# Minibinder variants against UPF0215 protein BRC28_02280

The target is UPF0215 protein BRC28_02280 from unclassified Candidatus Nanohaloarchaea.

Target sequence: MKEGLRFLGIDDGPREAEKLIGVSYRGTEFMEQAGIIDQKPDTGDATEDIIELYHMFEQDIAAVFLDGISFNGFNIADIEKISEELNKPVIAVTSNQPDKDAVRKGLESADLDPSIVSELPDTHSFGDVFIQFAGCSKEKAKRFTEKATLQGNIPETVRAADLIGNAFRKKD

Starting binder sequence: NEKDESLLSQGKVSVPVFFEFKPEEEVEVLKEVVTKFLDALIEKAESEEVREELREFKEETLEEIES

Predicted starting complex, target first:
């Protein structure tokens, strides 16, 4: 039997947990690996942390899904750079339209360099979600997003990463 | 040395899962993943005080997931 495509999904946990979570799936039904690393909030940059997390996974990943481009506050993912370093498609998915001006203001308010904002890819609508992508065509990004999504609008890998991250929330 | 800080953080853990993730089994898979992560962190902890804190966190978290 031919094995399905593998996807990696990445999300942060609640800010106080200071974690970045990755989950790999075969298609939408079989979780193969999960990984966690520390990520300090508001450093301005999520790029190297995402690359580090990717390299903890043993599967041949067809595409990397991100829950947006901001992680643990204002750590911004340079998805073009991530895709170039990994030689893989990188697709950031959100249910709200991204707001580059808000990200810029957030970085400035945190006394961080906002120059990354001008490097972020354009946003594309796809059903009820918005995607930014690098390392593949728009058509392939939409196909991969569709293949990675079981129900609802978010890839299963990202949904699982979110569930795992929320388990690390502060108790009491 | 601050670069050695990542060796002390204990937050870099990767675990194989190998579960079919069905919606009706979501709670059990989540508990298994959380257990594996926290057990790995407990094993890597450098003091008994940290290990005990992680064990308490583990119990509370698993109970929370079950509810």
């Amino acid at each position: 039997m031919k094995e399905g495509l593998r996807f990696l999904g990445i999300d942060d946990g609640p800010r106080e947990a200071e974690k970045l979570i990755g989950v790999s799936y075969r298609g939408t039904e079989f979780m193969e690996q999960a990984g966690i690393i520390d990520q300090k909030p508001d450093t301005g940059d999520a790029t190297e942390d995402i690359i580090e997390l990717y390299h903890m996974f043993e599967q041949d990943i067809a595409a990397v899904f991100l829950d947006g481009i901001s992680f643990n506050g204002f750590n911004i993912a340079d998805i073009e750079k991530i895709s170039e370093e990994l030689n893989k498609p990188v697709i950031a998915v959100t249910s709200n339209q991204p707001d580059k001006d808000a990200v810029r203001k957030g970085l400035e308010s945190a006394d961080l360099d906002p120059s990354i904002v001008s490097e972020l890819p354009d946003t594309h609508s796809f059903g009820d979600v918005f995607i930014q992508f690098a390392g593949c065509s728009k058509e392939k990004a939409k196909r991969f997003t569709e293949k990675a999504t079981l129900q609802g609008n978010i890839p299963e890998t990202v949904r699982a990463a979110d569930l795992i991250g929320n388990a690390f929330r502060k108790k009491d | 040395n601050e670069k050695d800080e990542s060796l002390l953080s204990q937050g870099k853990v990767s675990v194989p899962v190998f579960f079919e993730f069905k919606p009706e089994e979501e709670v059990e898979v989540l508990k298994e993943v959380v257990t594996k992560f926290l057990d790995a962190l407990i094993e890597k902890a450098e003091s008994e005080e940290v290990r005990e804190e992680l064990r308490e966190f583990k119990e509370e978290t698993l109970e929370e997931i079950e509810s």

All structures and outcomes below are computed, and none has been tested experimentally.

## 1. D4Y

D4Y, in the binder's first helix, is predicted to be neutral. The aspartate has no stable contact, whereas the tyrosine lies against target E16, A17, R169 and K170 and hydrogen-bonds to the F168 backbone. Binder F37 meanwhile loses target A34 and G35, which may offset the gain. The starting design remains the template for the next mutant.

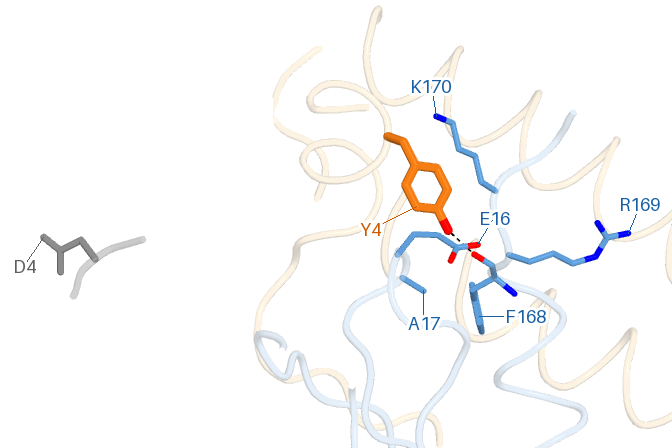
D4Y (old side chain gray, new orange) near target E16, A17, F168, R169 and K170 (blue), with the old binder overlaid on the new pose. Here and below, any dashes link polar atoms that lie close in one sampled model; the discussion ignores those that don't recur across predictions.

## 2. K12E/E26H

K12E/E26H is predicted to weaken binding greatly, and the mutant cannot be placed reliably. In the template, loop residue K12 forms a salt bridge with target E52, and E26 in the second helix forms one with target R159. Glutamate would repel E52 and histidine lacks the negative charge that suits R159, so either replacement could be responsible. Both are discarded.

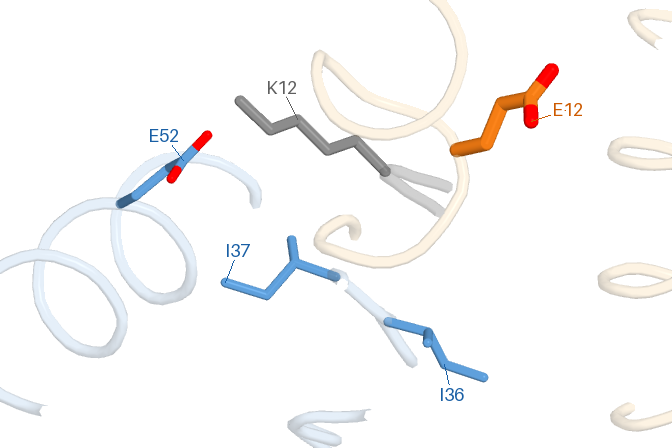
K12E overlaid on the earlier pose, near target I36, I37 and E52.

## 3. F18N

Computed binding goes up with F18N, in the binder's second strand. The asparagine still rests against target F30, and its backbone now hydrogen-bonds to those of target M31 and E32. The smaller side chain may let the strands pair more closely. Although binder L38 loses target F168, this mutant becomes the template.

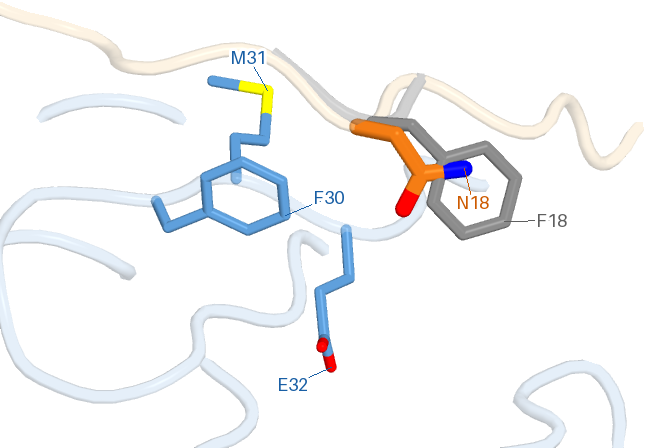
F18N beside target F30, M31 and E32.

## 4. F57L

The F57L mutant is expected to be a much weaker binder. F57, in the third helix, lies against target F168 and K171, while leucine holds neither. Binder E60 and T61 also lose their packing against K171. Despite gains elsewhere, the larger aromatic ring appears necessary to seat this helix, and F57 stays.

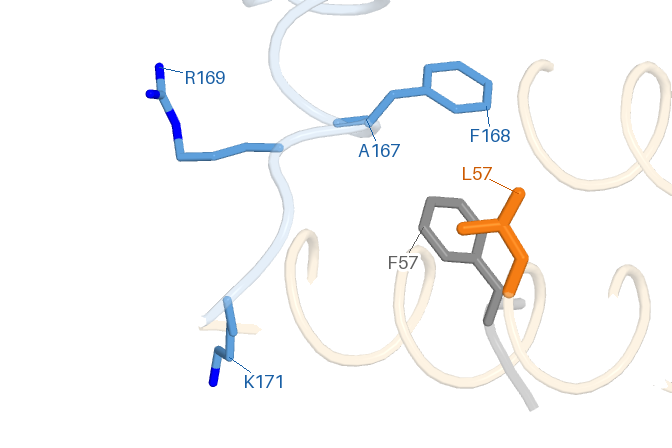
F57L near target A167, F168, R169 and K171.

## 5. E64M

E64M, further along the third helix, is predicted to be deleterious. Methionine still touches target R169 and K171 but cannot form the glutamate's salt bridges, and binder F57 and T61 no longer pack against K171. This basic patch seems to need an opposite charge, so E64 is retained.

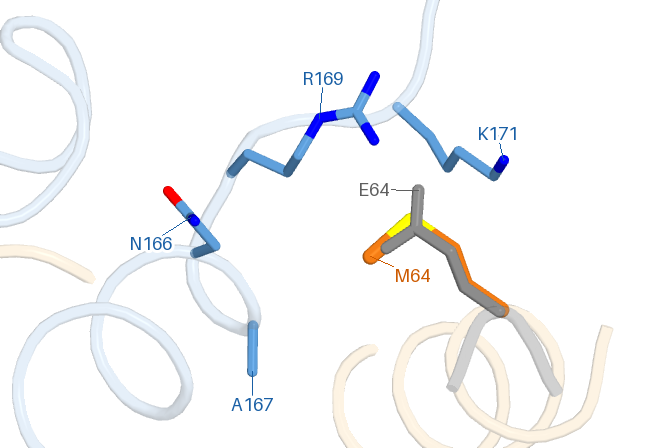
E64M near target N166, A167, R169 and K171.

## 6. L8F

Computed binding is essentially unchanged by L8F in the first helix. The backbone hydrogen bond to target K19 persists and the ring adds packing against that lysine, while binder E64 loses some contact with target R169. The template keeps L8.

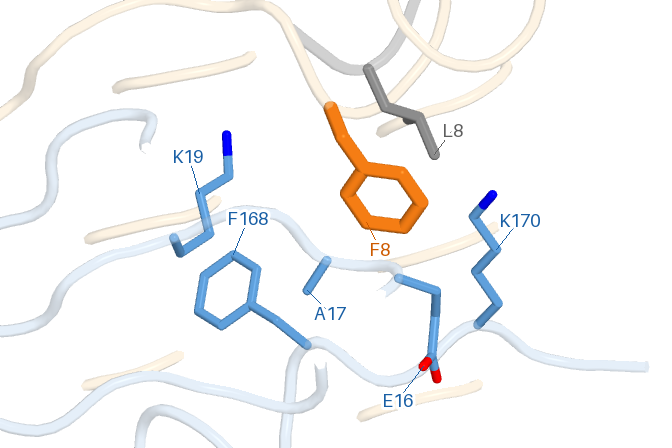
L8F near target E16, A17, K19, F168 and K170.

## 7. S9K/F19L

The S9K/F19L mutant is predicted to bind more tightly. Loop position 9 only grazes target D38 before and after, and strand position 19 keeps its backbone pairing with target M31. Lysine might suit the acidic neighborhood, but the contacts do not explain the gain or assign it to either replacement. Both enter the template.

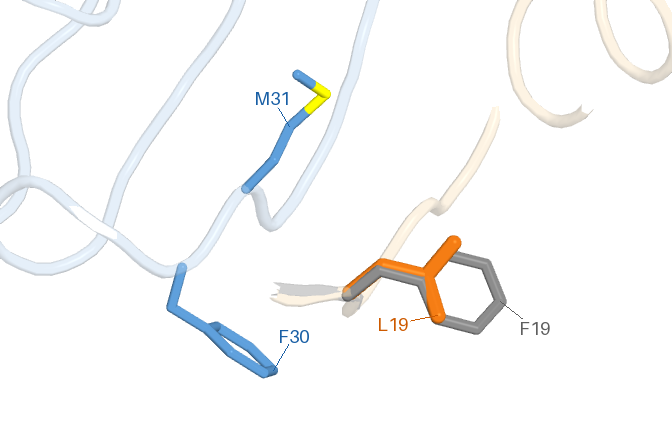
F19L beside target F30 and M31.

## 8. L19V

L19V is predicted to be neutral. Valine, a β-branched residue common in strands, preserves the backbone hydrogen bonding to target M31 and adds no contact. The template is unchanged.

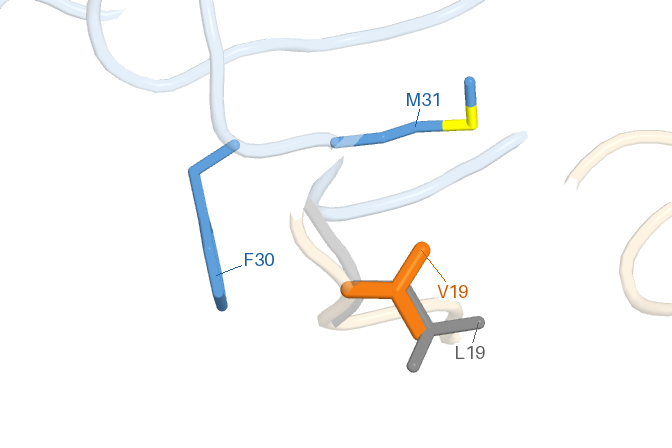
L19V beside target F30 and M31.

## 9. L19G

L19G also leaves computed binding about level. Even without a side chain, position 19 pairs with target M31. Binder K22 gains contact with target E29, while binder L30 loses target L163. Glycine is not adopted.

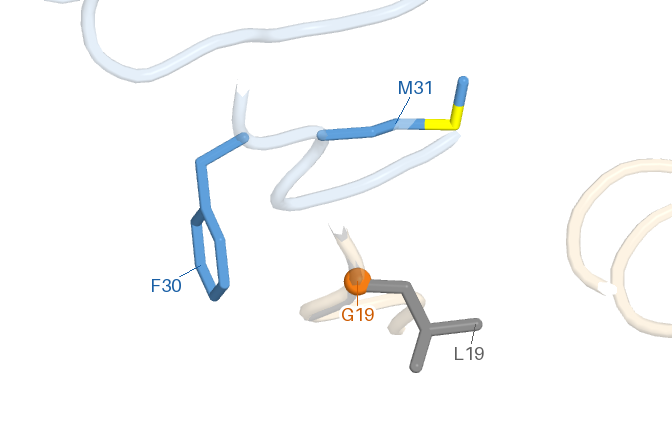
L19G beside target F30 and M31.

## 10. L19M

With L19M, little change in binding is expected. The pairing with target M31 holds again, and binder T61 gains a hydrogen bond to target K171. The similar results for leucine, valine, glycine and methionine suggest that this position contributes mainly through its backbone. L19 stays.

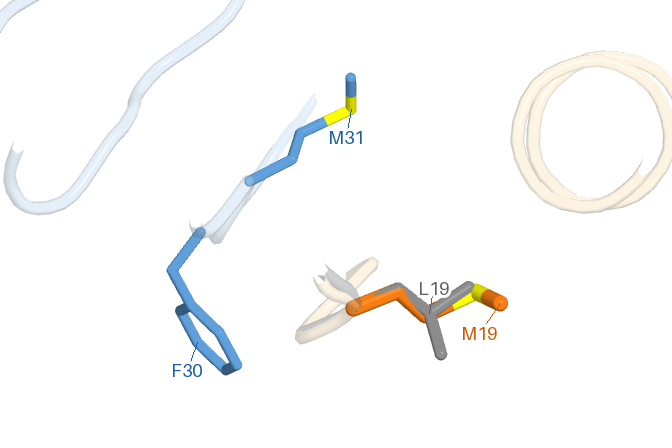
L19M beside target F30 and M31.

## 11. F21T

F21T, in the loop after the second strand, is predicted to strengthen binding. Threonine gives up the ring's contacts with target A160 and L163, but keeps the packing against Y25 and M31 and the backbone pairing with E29. It also hydrogen-bonds to Y25, a polar interaction that a phenyl ring cannot offer.

Binder V15, E26 and V29 gain contact with target A34, L163 and M31, respectively, suggesting that the smaller residue lets the binder settle closer. T21 joins the template.

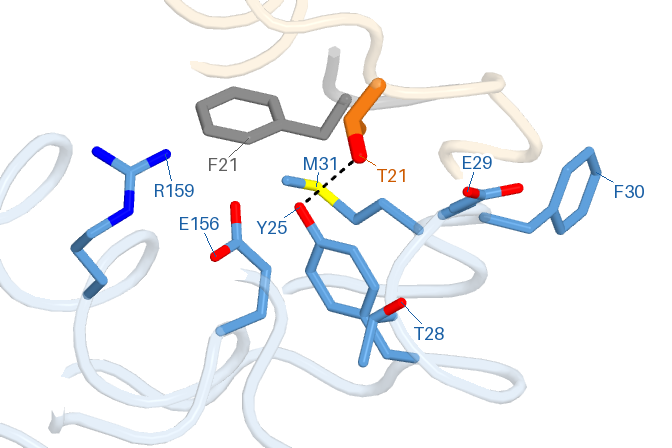
F21T among target Y25, T28, E29, F30, M31, E156 and R159.

## 12. S14A/V15Y/N18F/E20M

Computed binding goes down sharply with S14A/V15Y/N18F/E20M, and no dependable pose emerges. All four replacements lie in the binder's strands. Alanine removes the hydroxyl of S14, which hydrogen-bonds to target Q33 and A34; tyrosine may crowd A34; and N18F reverses an earlier gain. E20M removes a like charge near target E29, but any benefit is masked. The effects cannot be separated, and none is kept.

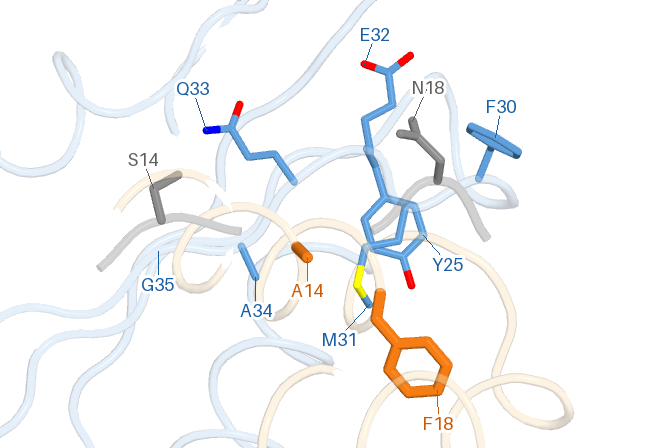
S14A and N18F overlaid on the earlier pose, near target Y25 and F30 through G35.

## 13. P16D

The P16D mutant is expected to be a weaker binder. Proline, in the first strand, only brushes target E32, whereas aspartate sits near the like charge of target E58. Binder S14 loses target A34 and M56, and binder F37 loses target F168. Repulsion may contribute in this setting, and the template keeps P16.

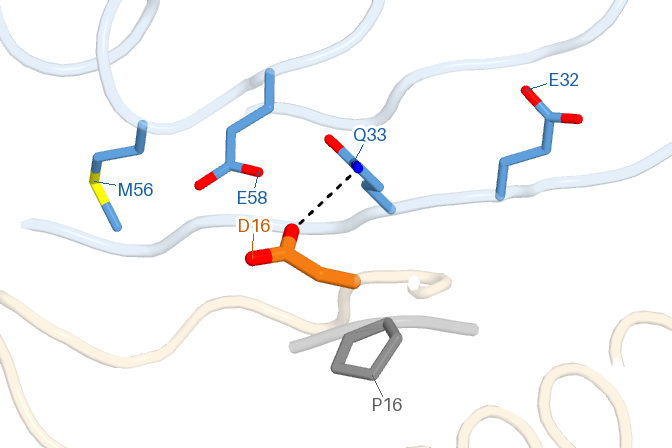
P16D near target E32, Q33, M56 and E58.

## 14. V17A/L30A

V17A/L30A is predicted to be strongly deleterious, and the binder adopts a different pose. In the template, V17, between the strands, contacts target M31 and Q33 and pairs with the E32 backbone. Binder L30, in the second helix, covers target L163 and I164. Neither alanine holds a stable contact. Lost hydrophobic bulk is the likely cause, though the share of each replacement is unknown, and both are dropped.

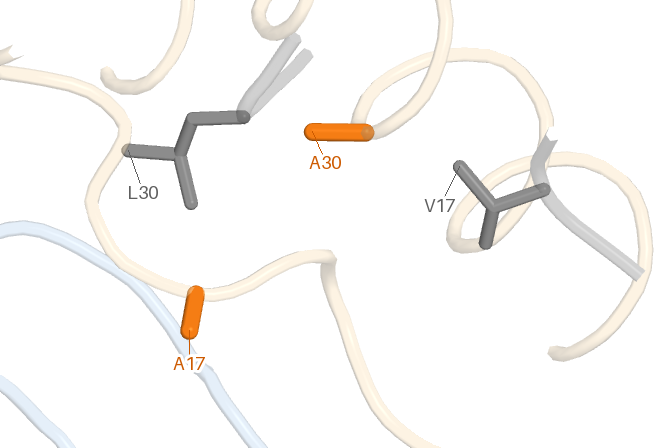
V17A and L30A, with the old binder overlaid on the new pose and no target residue near enough to draw.

## 15. L38F

L38F, in the second helix, is predicted to weaken binding. Both side chains contact target F168, but with phenylalanine here, binder F57 loses target F168 and K171. The added ring may displace F57, echoing the contacts lost with F57L. Leucine is retained.

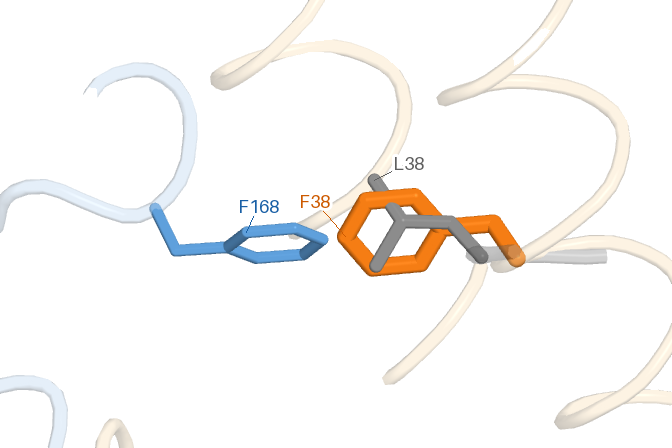
L38F against target F168.

## 16. D4Y/E5K/P16D/L41Y

Computed binding goes up with D4Y/E5K/P16D/L41Y. Binder positions 4, 5 and 41 previously had no stable contact. Y4 now lies against target E16, A17, R169 and K170 and hydrogen-bonds to the F168 and K170 backbones. K5 grazes acidic target E16 and E18, while Y41, in the second helix, packs against and hydrogen-bonds to target K19. D16 only skims target E32 and Q33, and binder S14 again loses target A34 and M56.

On earlier templates, D4Y alone is predicted to be neutral and P16D deleterious, so the gain may come from the other replacements or from the combination. All four are carried forward.

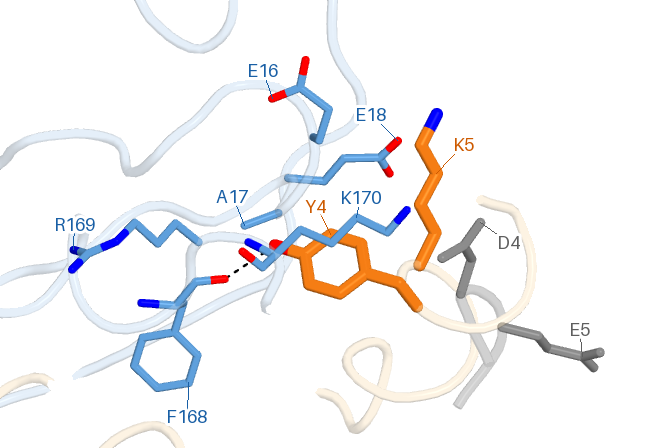
D4Y and E5K near target E16, A17, E18, F168, R169 and K170.

## 17. N18F/L19G

The N18F/L19G mutant is predicted to bind more weakly. Both positions still pair with target M31, but F18 lacks the asparagine's packing against target F30 and its backbone bond to E32. Binder T21 trades its hydrogen bond to target Y25 for one to the T28 backbone. The earlier single replacements point to N18F as the likelier cause, although glycine may add to it. The template stands.

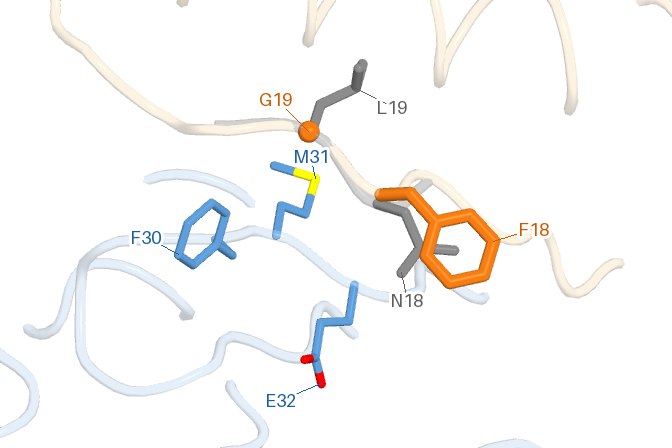
N18F and L19G beside target F30, M31 and E32.

## 18. E20A/T21V/L38P/E64D

E20A/T21V/L38P/E64D is expected to give a far weaker binder, and its placement is uncertain. Alanine trims a side chain that rests on target F30, and valine lacks the threonine hydroxyl suited to target Y25. Proline may distort the helix facing target F168, and aspartate has less reach toward target R169 and K171. No single replacement can be blamed, and all are discarded.

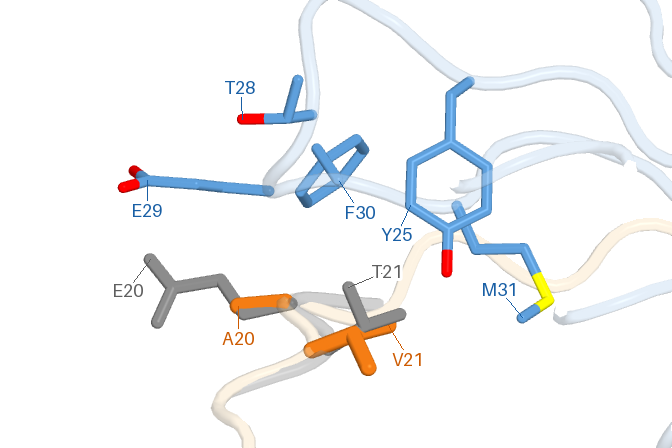
T21V and E20A near target Y25, T28, E29, F30 and M31.

## 19. D16L

Computed binding goes down steeply with D16L. Leucine packs against target Q33, M56 and F57, far more contact than the aspartate makes. However, binder Y4, G11 and K12 lose contacts with target A17, D38 and I37, respectively. Accommodating the leucine may shift the binder's N-terminal segment, at a cost that the new contacts do not repay. D16 stays.

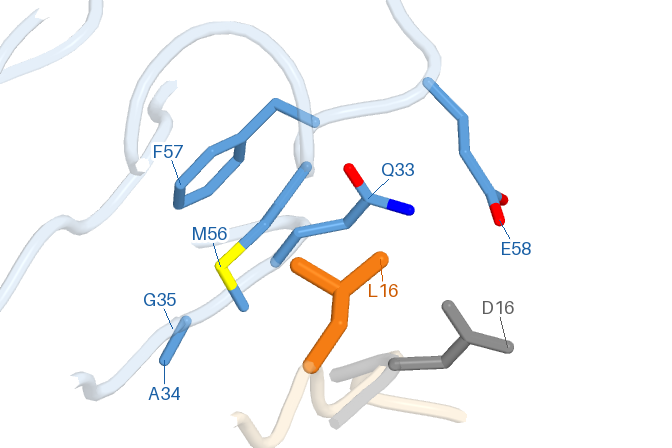
D16L near target Q33, A34, G35, M56, F57 and E58, with the old binder overlaid on the new pose.

## Final design and target preferences

The best design is mutant 16, D4Y/E5K/S9K/P16D/F18N/F19L/F21T/L41Y relative to the start. It is predicted to bind far more tightly than the starting design, with a confidently modelled interface.

Final binder sequence: NEKYKSLLKQGKVSVDVNLETKPEEEVEVLKEVVTKFLDAYIEKAESEEVREELREFKEETLEEIES

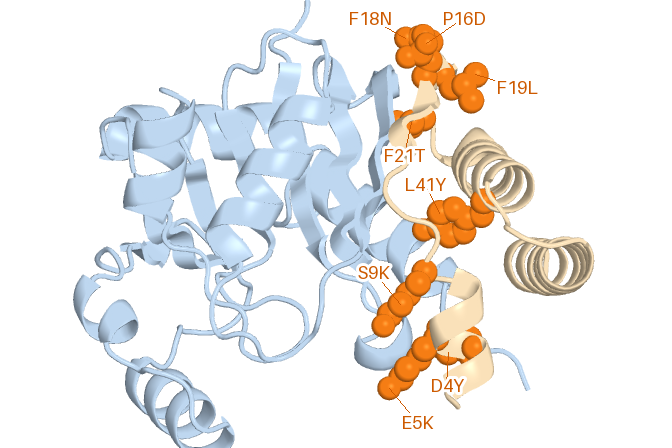
The final complex, with the target pale blue, the binder pale orange and side chains that differ from the start as orange spheres.

The predictions favor a binder whose residues 13 to 21 pair backbone to backbone with the target strand from E29 to I36. Small polar side chains suit binder positions 18 and 21, near target F30 and Y25, while position 19 tolerates varied residues. Hydrophobic binder residues V17, L30, V33, F37 and L38 cover target M31, L163, I164 and F168, and position 57 favors phenylalanine against F168 and K171.

Complementary charges line the edges: binder K9, K12, E26 and E64 meet target E18, E52, R159 and R169/K171, respectively, although only E64 is tested alone. Tyrosines at binder positions 4 and 41 extend the interface, with a predicted benefit seen only in a combined mutant.

The predictions argue against removing salt bridges, shrinking the hydrophobic anchors, and placing phenylalanine at binder position 18 or 38 or leucine at 16. Added contact does not by itself raise computed binding, particularly when existing contacts are lost.